User: How can a nanobody cover a surface where greasy side chains lie among positive charges and backbone groups in need of hydrogen bonds? The target is 60S ribosomal protein L27.

Target: MIFKPNMIVLITNGRLAGKKAAVVKELENNMLLLAGISRTPEESPDYLPAWQKRRNMKFVTFIKKINMKHVLATRYKADVGLDALSAEKSPEDINSRAALNQEANKILKSAFEAKKAKWLFTKLQF

Starting nanobody: DVQLQASGGGSVQAGGSLRLSCVASQNIFDEVLMGWYRQVPGSQRERVALIFEDRTRYAGSVEGRFTISRDNAKNSIYLQMNNLKPEDSAVYYCRAIYSRSYWGQGTQVTVSS

Here is the predicted structure of the unmutated complex.
Amino acid sequence: MIFKPNMIVLITNGRLAGKKAAVVKELENNMLLLAGISRTPEESPDYLPAWQKRRNMKFVTFIKKINMKHVLATRYKADVGLDALSAEKSPEDINSRAALNQEANKILKSAFEAKKAKWLFTKLQF
Amino acid sequence: DVQLQASGGGSVQAGGSLRLSCVASQNIFDEVLMGWYRQVPGSQRERVALIFEDRTRYAGSVEGRFTISRDNAKNSIYLQMNNLKPEDSAVYYCRAIYSRSYWGQGTQVTVSS
């Protein structure tokens, strides 16, 4: 399976298992740079505490360098402008990853609000 | 929560075949990542095969010999295991991933030389 930019993959291992992410670029040593979705805004039941309601309304993304063997390619694509991240060096520390994630968050949030690449922003569920 | 029931294990001679089944307690949607894992005592569970929609992925050690499939009408996934080797002996578990991971109880596969 060849992984190309903008392909949506499922993470199959670790804490992020089940999360959807778009391929930003292929890296050396069978690694991929991914930009993915941790949380999209959801309405909360009225009985939940205010802090949890606020958390549930956040739009949260992640940046992850991951080995190809820990993802499964899907037929879905996310043509949402993540190519802007491709010129960046692979993040090597917490601060550079956080900066790249801030840029990814802007791009992905704009796409979410524009209702582009809808499948990326839904959770896997029965 | 989904409940998963794995079955179809047993003892077989090397070179033989077995077919494992995993039945889910609820309808399995096309948007659930399903798979088979195996574990030998004292080791971590290892991924054997995954399926999502029409996409599959296999561990290198089983590729070409094992086939994962899904039958949504029967709420089931299967693992067809051909040309079995002694190193395939393990407890096999099915797994469903959607909101979190759900695991079946294992089914033992034993392959004798």

Reply: It has to bury the nonpolar parts while giving polar groups partners or water. Initially, binder Phe52 in CDR2 sits against target Leu10, Thr74, Trp119 and Leu124, binder Glu53 pairs with target Arg75, and CDR1 and CDR3 meet the target's terminal Phe126. Numbering is sequential along each chain rather than by an antibody scheme. All structures and outcomes here are computed, not measured.

User: With that design as the baseline, what do F52W and R100G do?

Reply: The modelled interface deteriorates sharply, leaving no reliable binding pose. Tryptophan may be too bulky for the patch under binder Phe52, whereas binder Arg100 has no stable contact to lose.

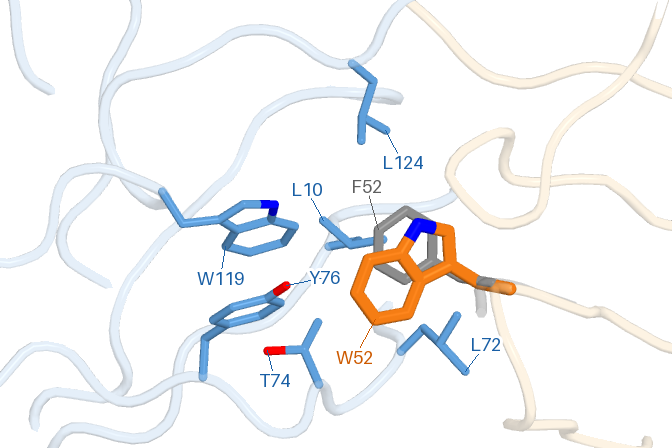
F52W near target Leu10, Trp119 and Leu124, with the old side chain gray, the new one orange and target residues blue. Here and below, any dashes link polar atoms that lie close in one sampled model; the text goes by what most predictions agree on, which may be fewer bonds.

User: What about L33N with F52N?

Reply: This variant is a far poorer predicted binder and cannot be placed with confidence. Binder Leu33 only grazes the target, while Phe52 covers its nonpolar patch. Two polar amides are probably ill suited to that surface.

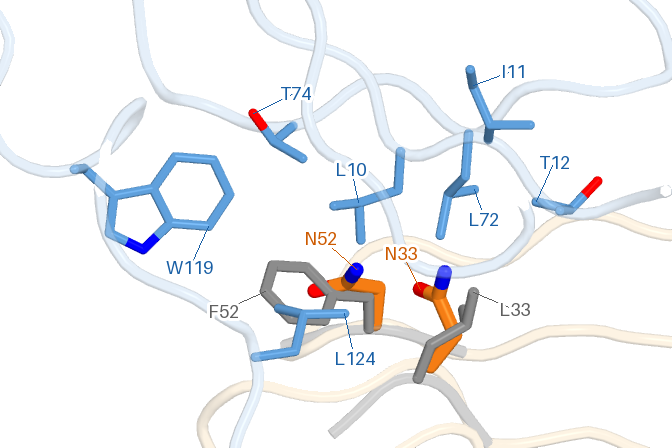
F52N and L33N laid onto the baseline pose, near target Leu10, Thr12 and Trp119.

User: And I28L with E53L?

Reply: These mutations are expected to hurt, and the pose becomes uncertain. Binder Ile28 merely brushes target Phe126, but binder Glu53 forms a salt bridge with target Arg75 and a hydrogen bond with target Tyr76. A leucine side chain can make neither, which may contribute.

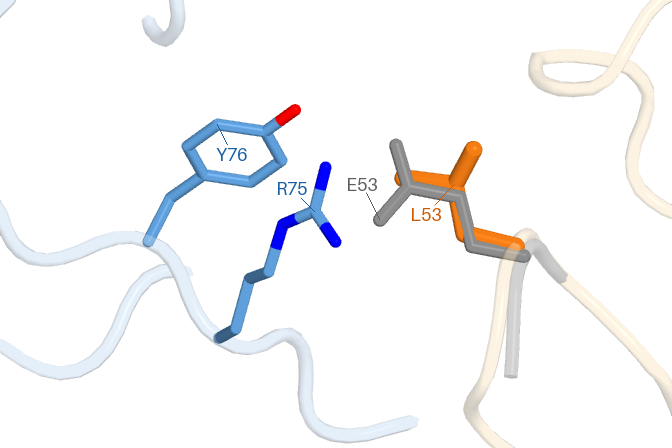
E53L beside target Arg75 and Tyr76.

User: How does F52W fare with R57Q?

Reply: The pair is computed to be strongly unfavorable, with no dependable pose. It enlarges the binder's aromatic ring and shortens a side chain that hydrogen-bonds to the backbone of target Met68 and Val71. This variant cannot separate the two effects.

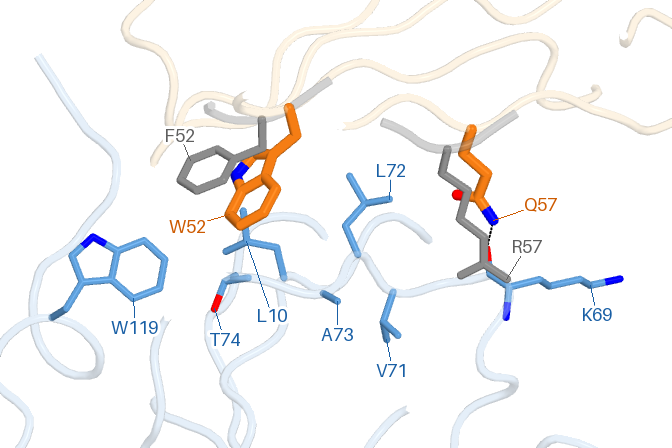
F52W and R57Q near target Leu10, Lys69, Val71 and Trp119.

User: What happens with S99D and R100G?

Reply: The modelled interface improves greatly, and this becomes the baseline. Neither original CDR3 residue holds a stable contact. Binder Asp99 now grazes target Lys123 and Leu124, while Gly100 stays unengaged. Binder Glu31 trades its hydrogen bond to target Trp119 for a backbone-to-backbone bond with target Gln125, and binder Phe29 leaves target Phe126. Less positive charge near a lysine, or a more flexible loop, could explain the gain.

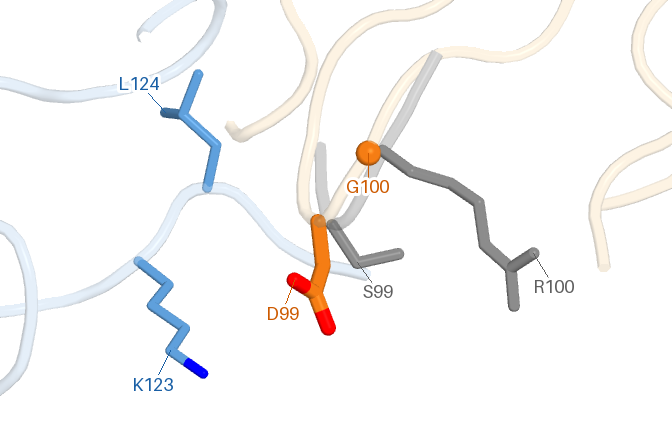
S99D and R100G with target Lys123 and Leu124.

User: From there, what do V32I and R55L do?

Reply: They make a poorer predicted binder. Binder residue 32 touches target Phe126 either way. Binder Leu55 still meets target Thr74 but lacks arginine's hydrogen bond to that residue's backbone and its contact with target Arg75. Contacts with target Gln125 also disappear, and new packing elsewhere apparently fails to compensate.

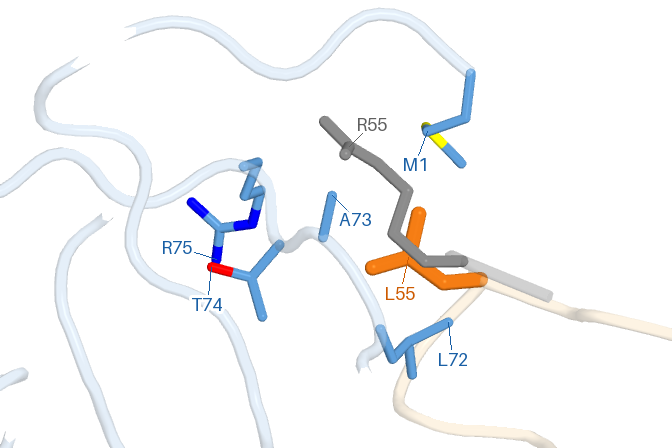
R55L beside target Thr74 and Arg75.

User: And F29D with I97T?

Reply: They are expected to hurt badly, and no trustworthy pose emerges. In the baseline, binder Phe29 has no lasting contact and Ile97 only skims target Thr12, Ala17, Gly18 and Leu124. Both positions become more polar, but such light contacts do not explain the size of the loss.

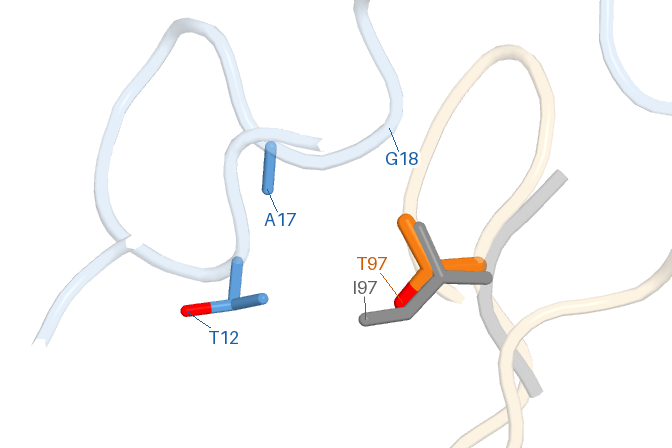
I97T near target Thr12, Ala17 and Gly18.

User: What about R95K with I97L?

Reply: The modelled interface deteriorates. Binder Leu97 rests against target Thr12, but binder Lys95 loses arginine's hydrogen bond to that residue's backbone, perhaps because lysine has less reach. The backbone bond from binder Glu31 to target Gln125 also goes.

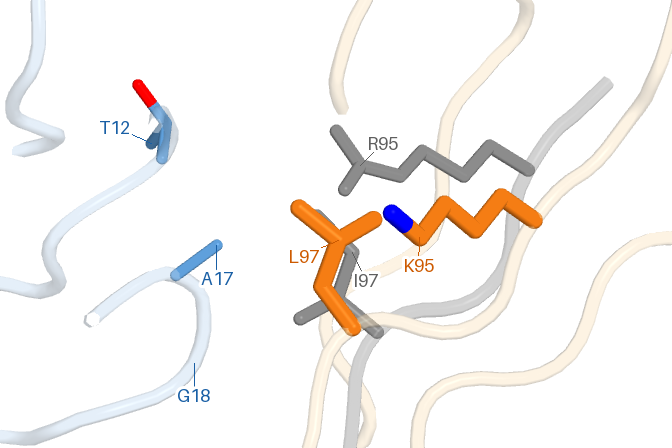
I97L and R95K near target Thr12, Ala17 and Gly18.

User: How about F52W with Y98F?

Reply: The result is a much poorer predicted binder without a settled pose. Binder Tyr98, which lies along target Leu124, Gln125 and Phe126, loses only its hydroxyl. Tryptophan is the likelier cause, given the earlier variants that carry it.

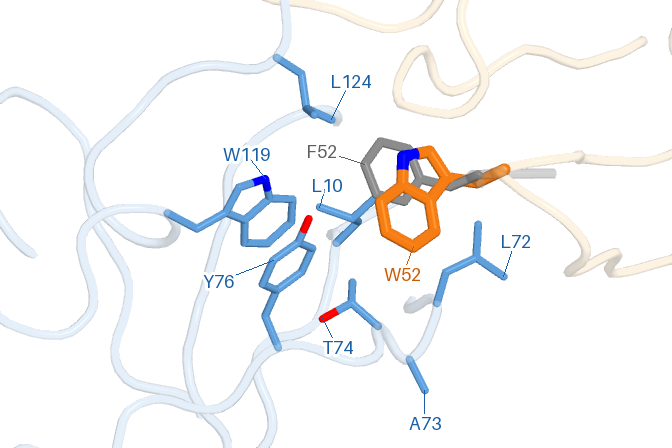
F52W among target Leu10, Thr74, Trp119 and Leu124.

User: What do E53R and R57Q do?

Reply: They are computed to be favorable, and both join the baseline. Binder Arg53 keeps a hydrogen bond to target Tyr76 but puts a like charge beside target Arg75. Binder Asp54 takes over the salt bridge, plausibly easing that repulsion. Binder Gln57 retains the backbone bond to target Val71 and gives up target Met68 and Lys69 for Leu72, which binder Phe52 now also contacts. Neither mutation can be credited alone.

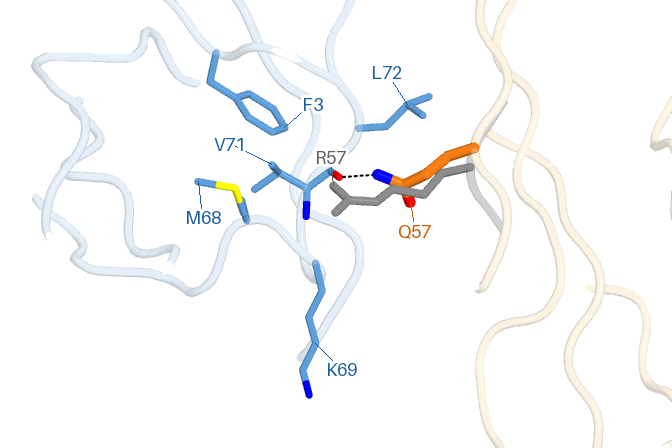
R57Q near target Met68, Lys69, Val71 and Leu72.

User: On that baseline, what about R95Y with Y98V?

Reply: The modelled interface deteriorates markedly. Binder Tyr95 preserves the backbone bond to target Thr12. Binder Val98 keeps target Phe126 but shifts from target Leu124 to Gln125, and binder Ile28 loses Phe126. A small branched side chain may cover the target's tail less well than a ring.

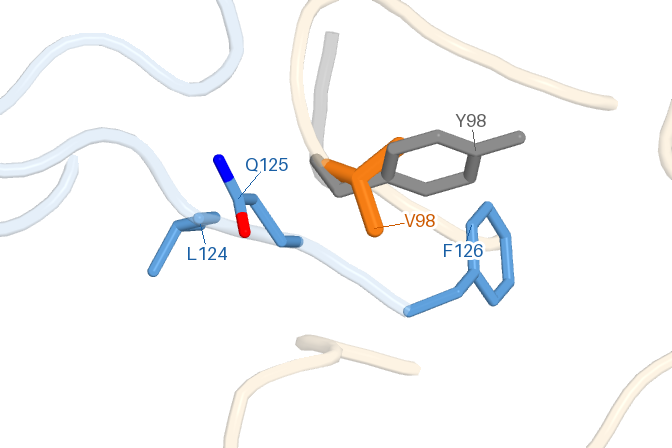
Y98V beside target Leu124, Gln125 and Phe126.

User: And N27I with F52M?

Reply: This pair is computed to be highly unfavorable. Binder residue 27 hardly reaches target Phe126 in either form. Binder Met52 holds target Leu10 and Trp119 but loses Leu72, Thr74 and Leu124, and the salt bridge to target Arg75 breaks. Hydrophobicity without a flat ring seems insufficient here.

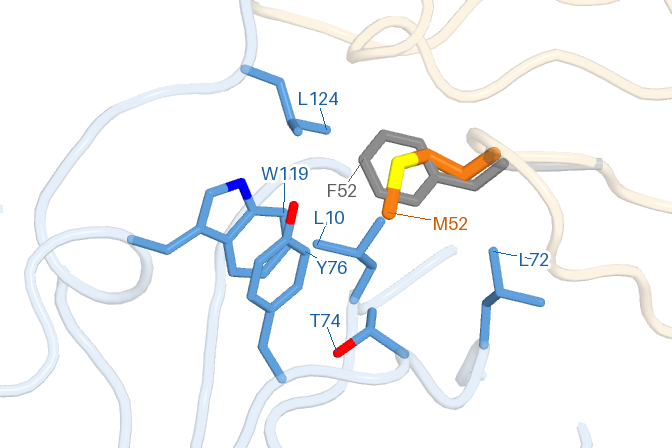
F52M among target Leu10, Leu72, Thr74, Trp119 and Leu124.

User: What comes of R53K with Y98K?

Reply: A far poorer predicted binder results. Binder Lys53 still bonds to target Tyr76, and binder Lys98 still meets target Leu124 and Phe126. Binder Tyr102 replaces Gln26 against that phenylalanine, and binder Asp99 gains a salt bridge to target Lys19. The contacts offer no clear explanation, though placing a charge against nonpolar residues may be costly.

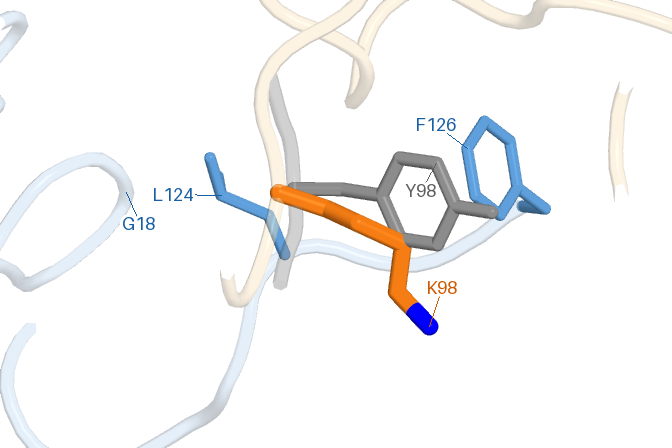
Y98K near target Gly18, Leu124 and Phe126.

User: How do L50Y and T56I fare?

Reply: They are expected to hurt. Binder Tyr50 keeps leucine's contact with target Thr12 and adds a hydrogen bond. However, target Leu72 loses both its faint contact with binder residue 56 and its packing with binder Phe52. The added bulk may disturb the neighboring fit.

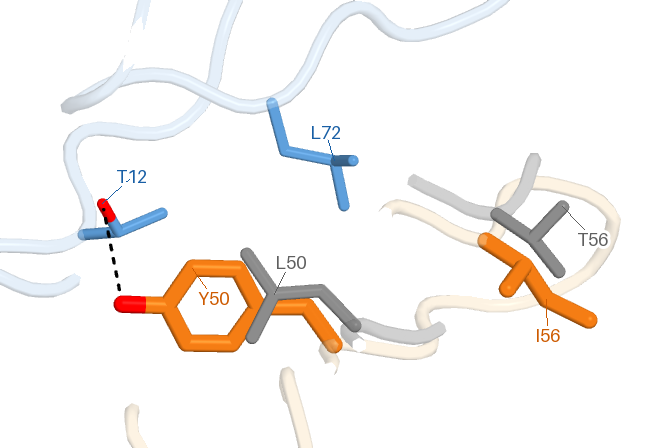
L50Y and T56I with target Thr12 and Leu72.

User: What about E31L with Y98F?

Reply: The modelled interface is essentially unchanged, so the baseline stays. Binder residue 31 still touches target Phe126, and binder Phe98 covers target Leu124 and Phe126 as tyrosine does, suggesting the hydroxyl is dispensable. A salt bridge from binder Asp99 to target Lys19 appears without a net benefit.

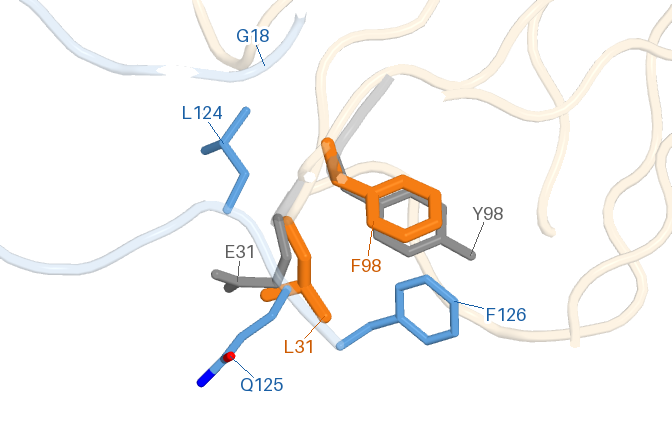
Y98F and E31L near target Leu124, Gln125 and Phe126.

User: And D54N with R55P?

Reply: The modelled interface deteriorates severely. Neutral binder Asn54 loses the salt bridge to target Arg75. Binder Pro55 just brushes target Ala73, where arginine lies along target Thr74 and Arg75. Proline may also distort CDR2, since binder Phe52 loses target Thr74.

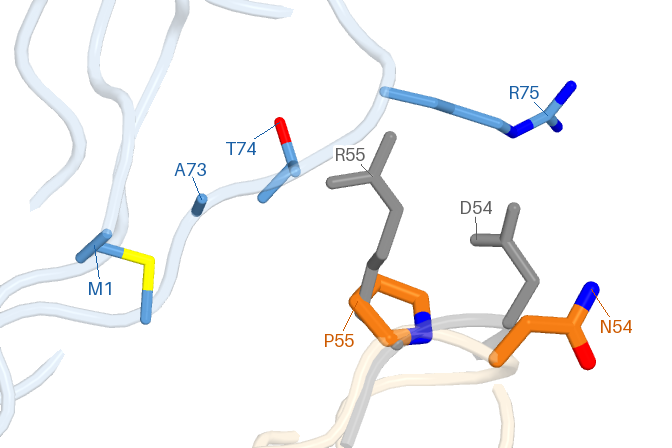
R55P and D54N near target Ala73, Thr74 and Arg75.

User: What do R55N and Q57R do?

Reply: They are computed to be unfavorable. Binder Arg57 recovers its original contacts with target Met68 and Lys69, but binder Asn55 moves from target Thr74 and Arg75 to Leu72. Binder Phe52 loses that leucine and binder Asp54 its salt bridge, losses that may outweigh the recovery.

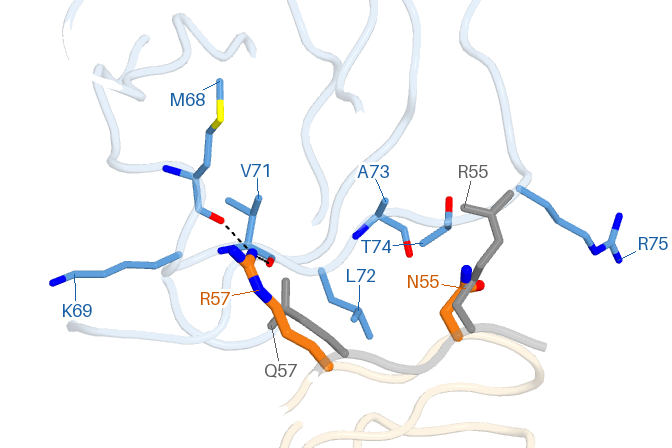
Q57R and R55N near target Met68, Val71, Leu72 and Arg75.

User: How about Q26Y with F52W?

Reply: This variant is a poorer predicted binder. Binder Tyr26 meets target Phe126 as glutamine does. Binder Trp52 keeps target Leu10, Thr74 and Trp119 but loses Leu72 and Leu124. Hydrogen bonds around target Thr12 change partners and the salt bridge to target Arg75 disappears, suggesting that the larger ring shifts the nanobody.

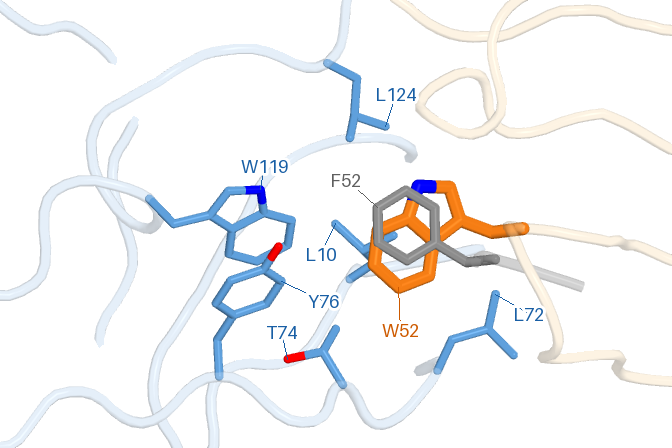
F52W with target Leu10, Leu72, Trp119 and Leu124.

User: And F52H with Q57M?

Reply: These are expected to hurt greatly, with no credible pose remaining. Histidine offers the nonpolar patch a smaller, more polar ring, and methionine cannot reproduce the hydrogen bond from binder Gln57 to the backbone of target Val71. Either could contribute.

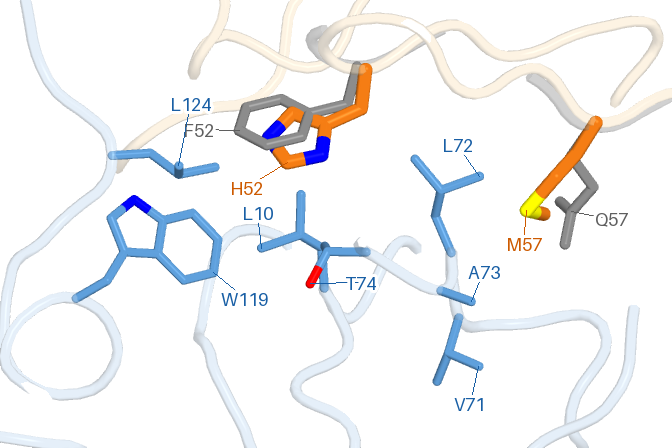
F52H and Q57M laid onto the baseline pose, near target Leu10, Val71 and Trp119.

User: Which design comes out best overall?

Reply: The one carrying E53R, R57Q, S99D and R100G. It is a far better predicted binder than the start, although its interface is modelled with only moderate confidence.

Its sequence: DVQLQASGGGSVQAGGSLRLSCVASQNIFDEVLMGWYRQVPGSQRERVALIFRDRTQYAGSVEGRFTISRDNAKNSIYLQMNNLKPEDSAVYYCRAIYDGSYWGQGTQVTVSS

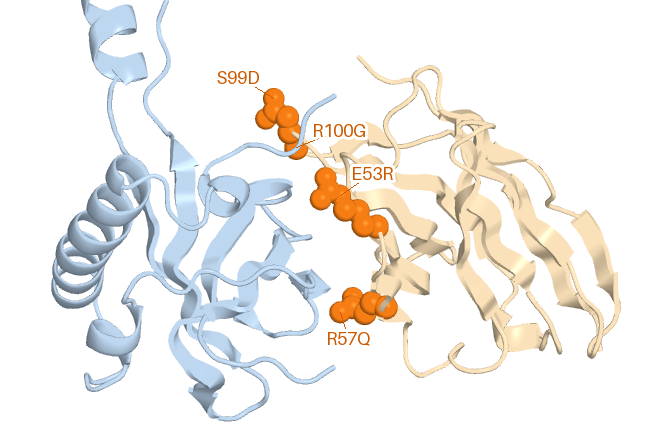
The whole complex, with the target pale blue, the binder pale orange and the side chains changed by E53R, R57Q, S99D and R100G as orange spheres.

User: So what does this target want from a binder?

Reply: The predictions favor phenylalanine at binder position 52, spanning target Leu10, Leu72, Thr74, Trp119 and Leu124. Every replacement tried fares worse, though always alongside another mutation. They also favor an aromatic ring at binder position 98 against target Leu124 and Phe126, with CDR1 helping to cover that terminal residue.

Around this core, they favor polar partners: binder Arg53 for target Tyr76, an acidic binder residue 54 for target Arg75, binder Arg55 along target Thr74, and binder Gln57 and Arg95 for the target backbone at Val71 and Thr12. In CDR3, Asp99 and Gly100 are favored together despite little direct contact.

The predictions argue against resizing the ring at binder position 52 or making it polar, shortening Arg55, putting valine or lysine at 98, and making Leu33 or Ile97 polar. All these cautions rest on paired mutations.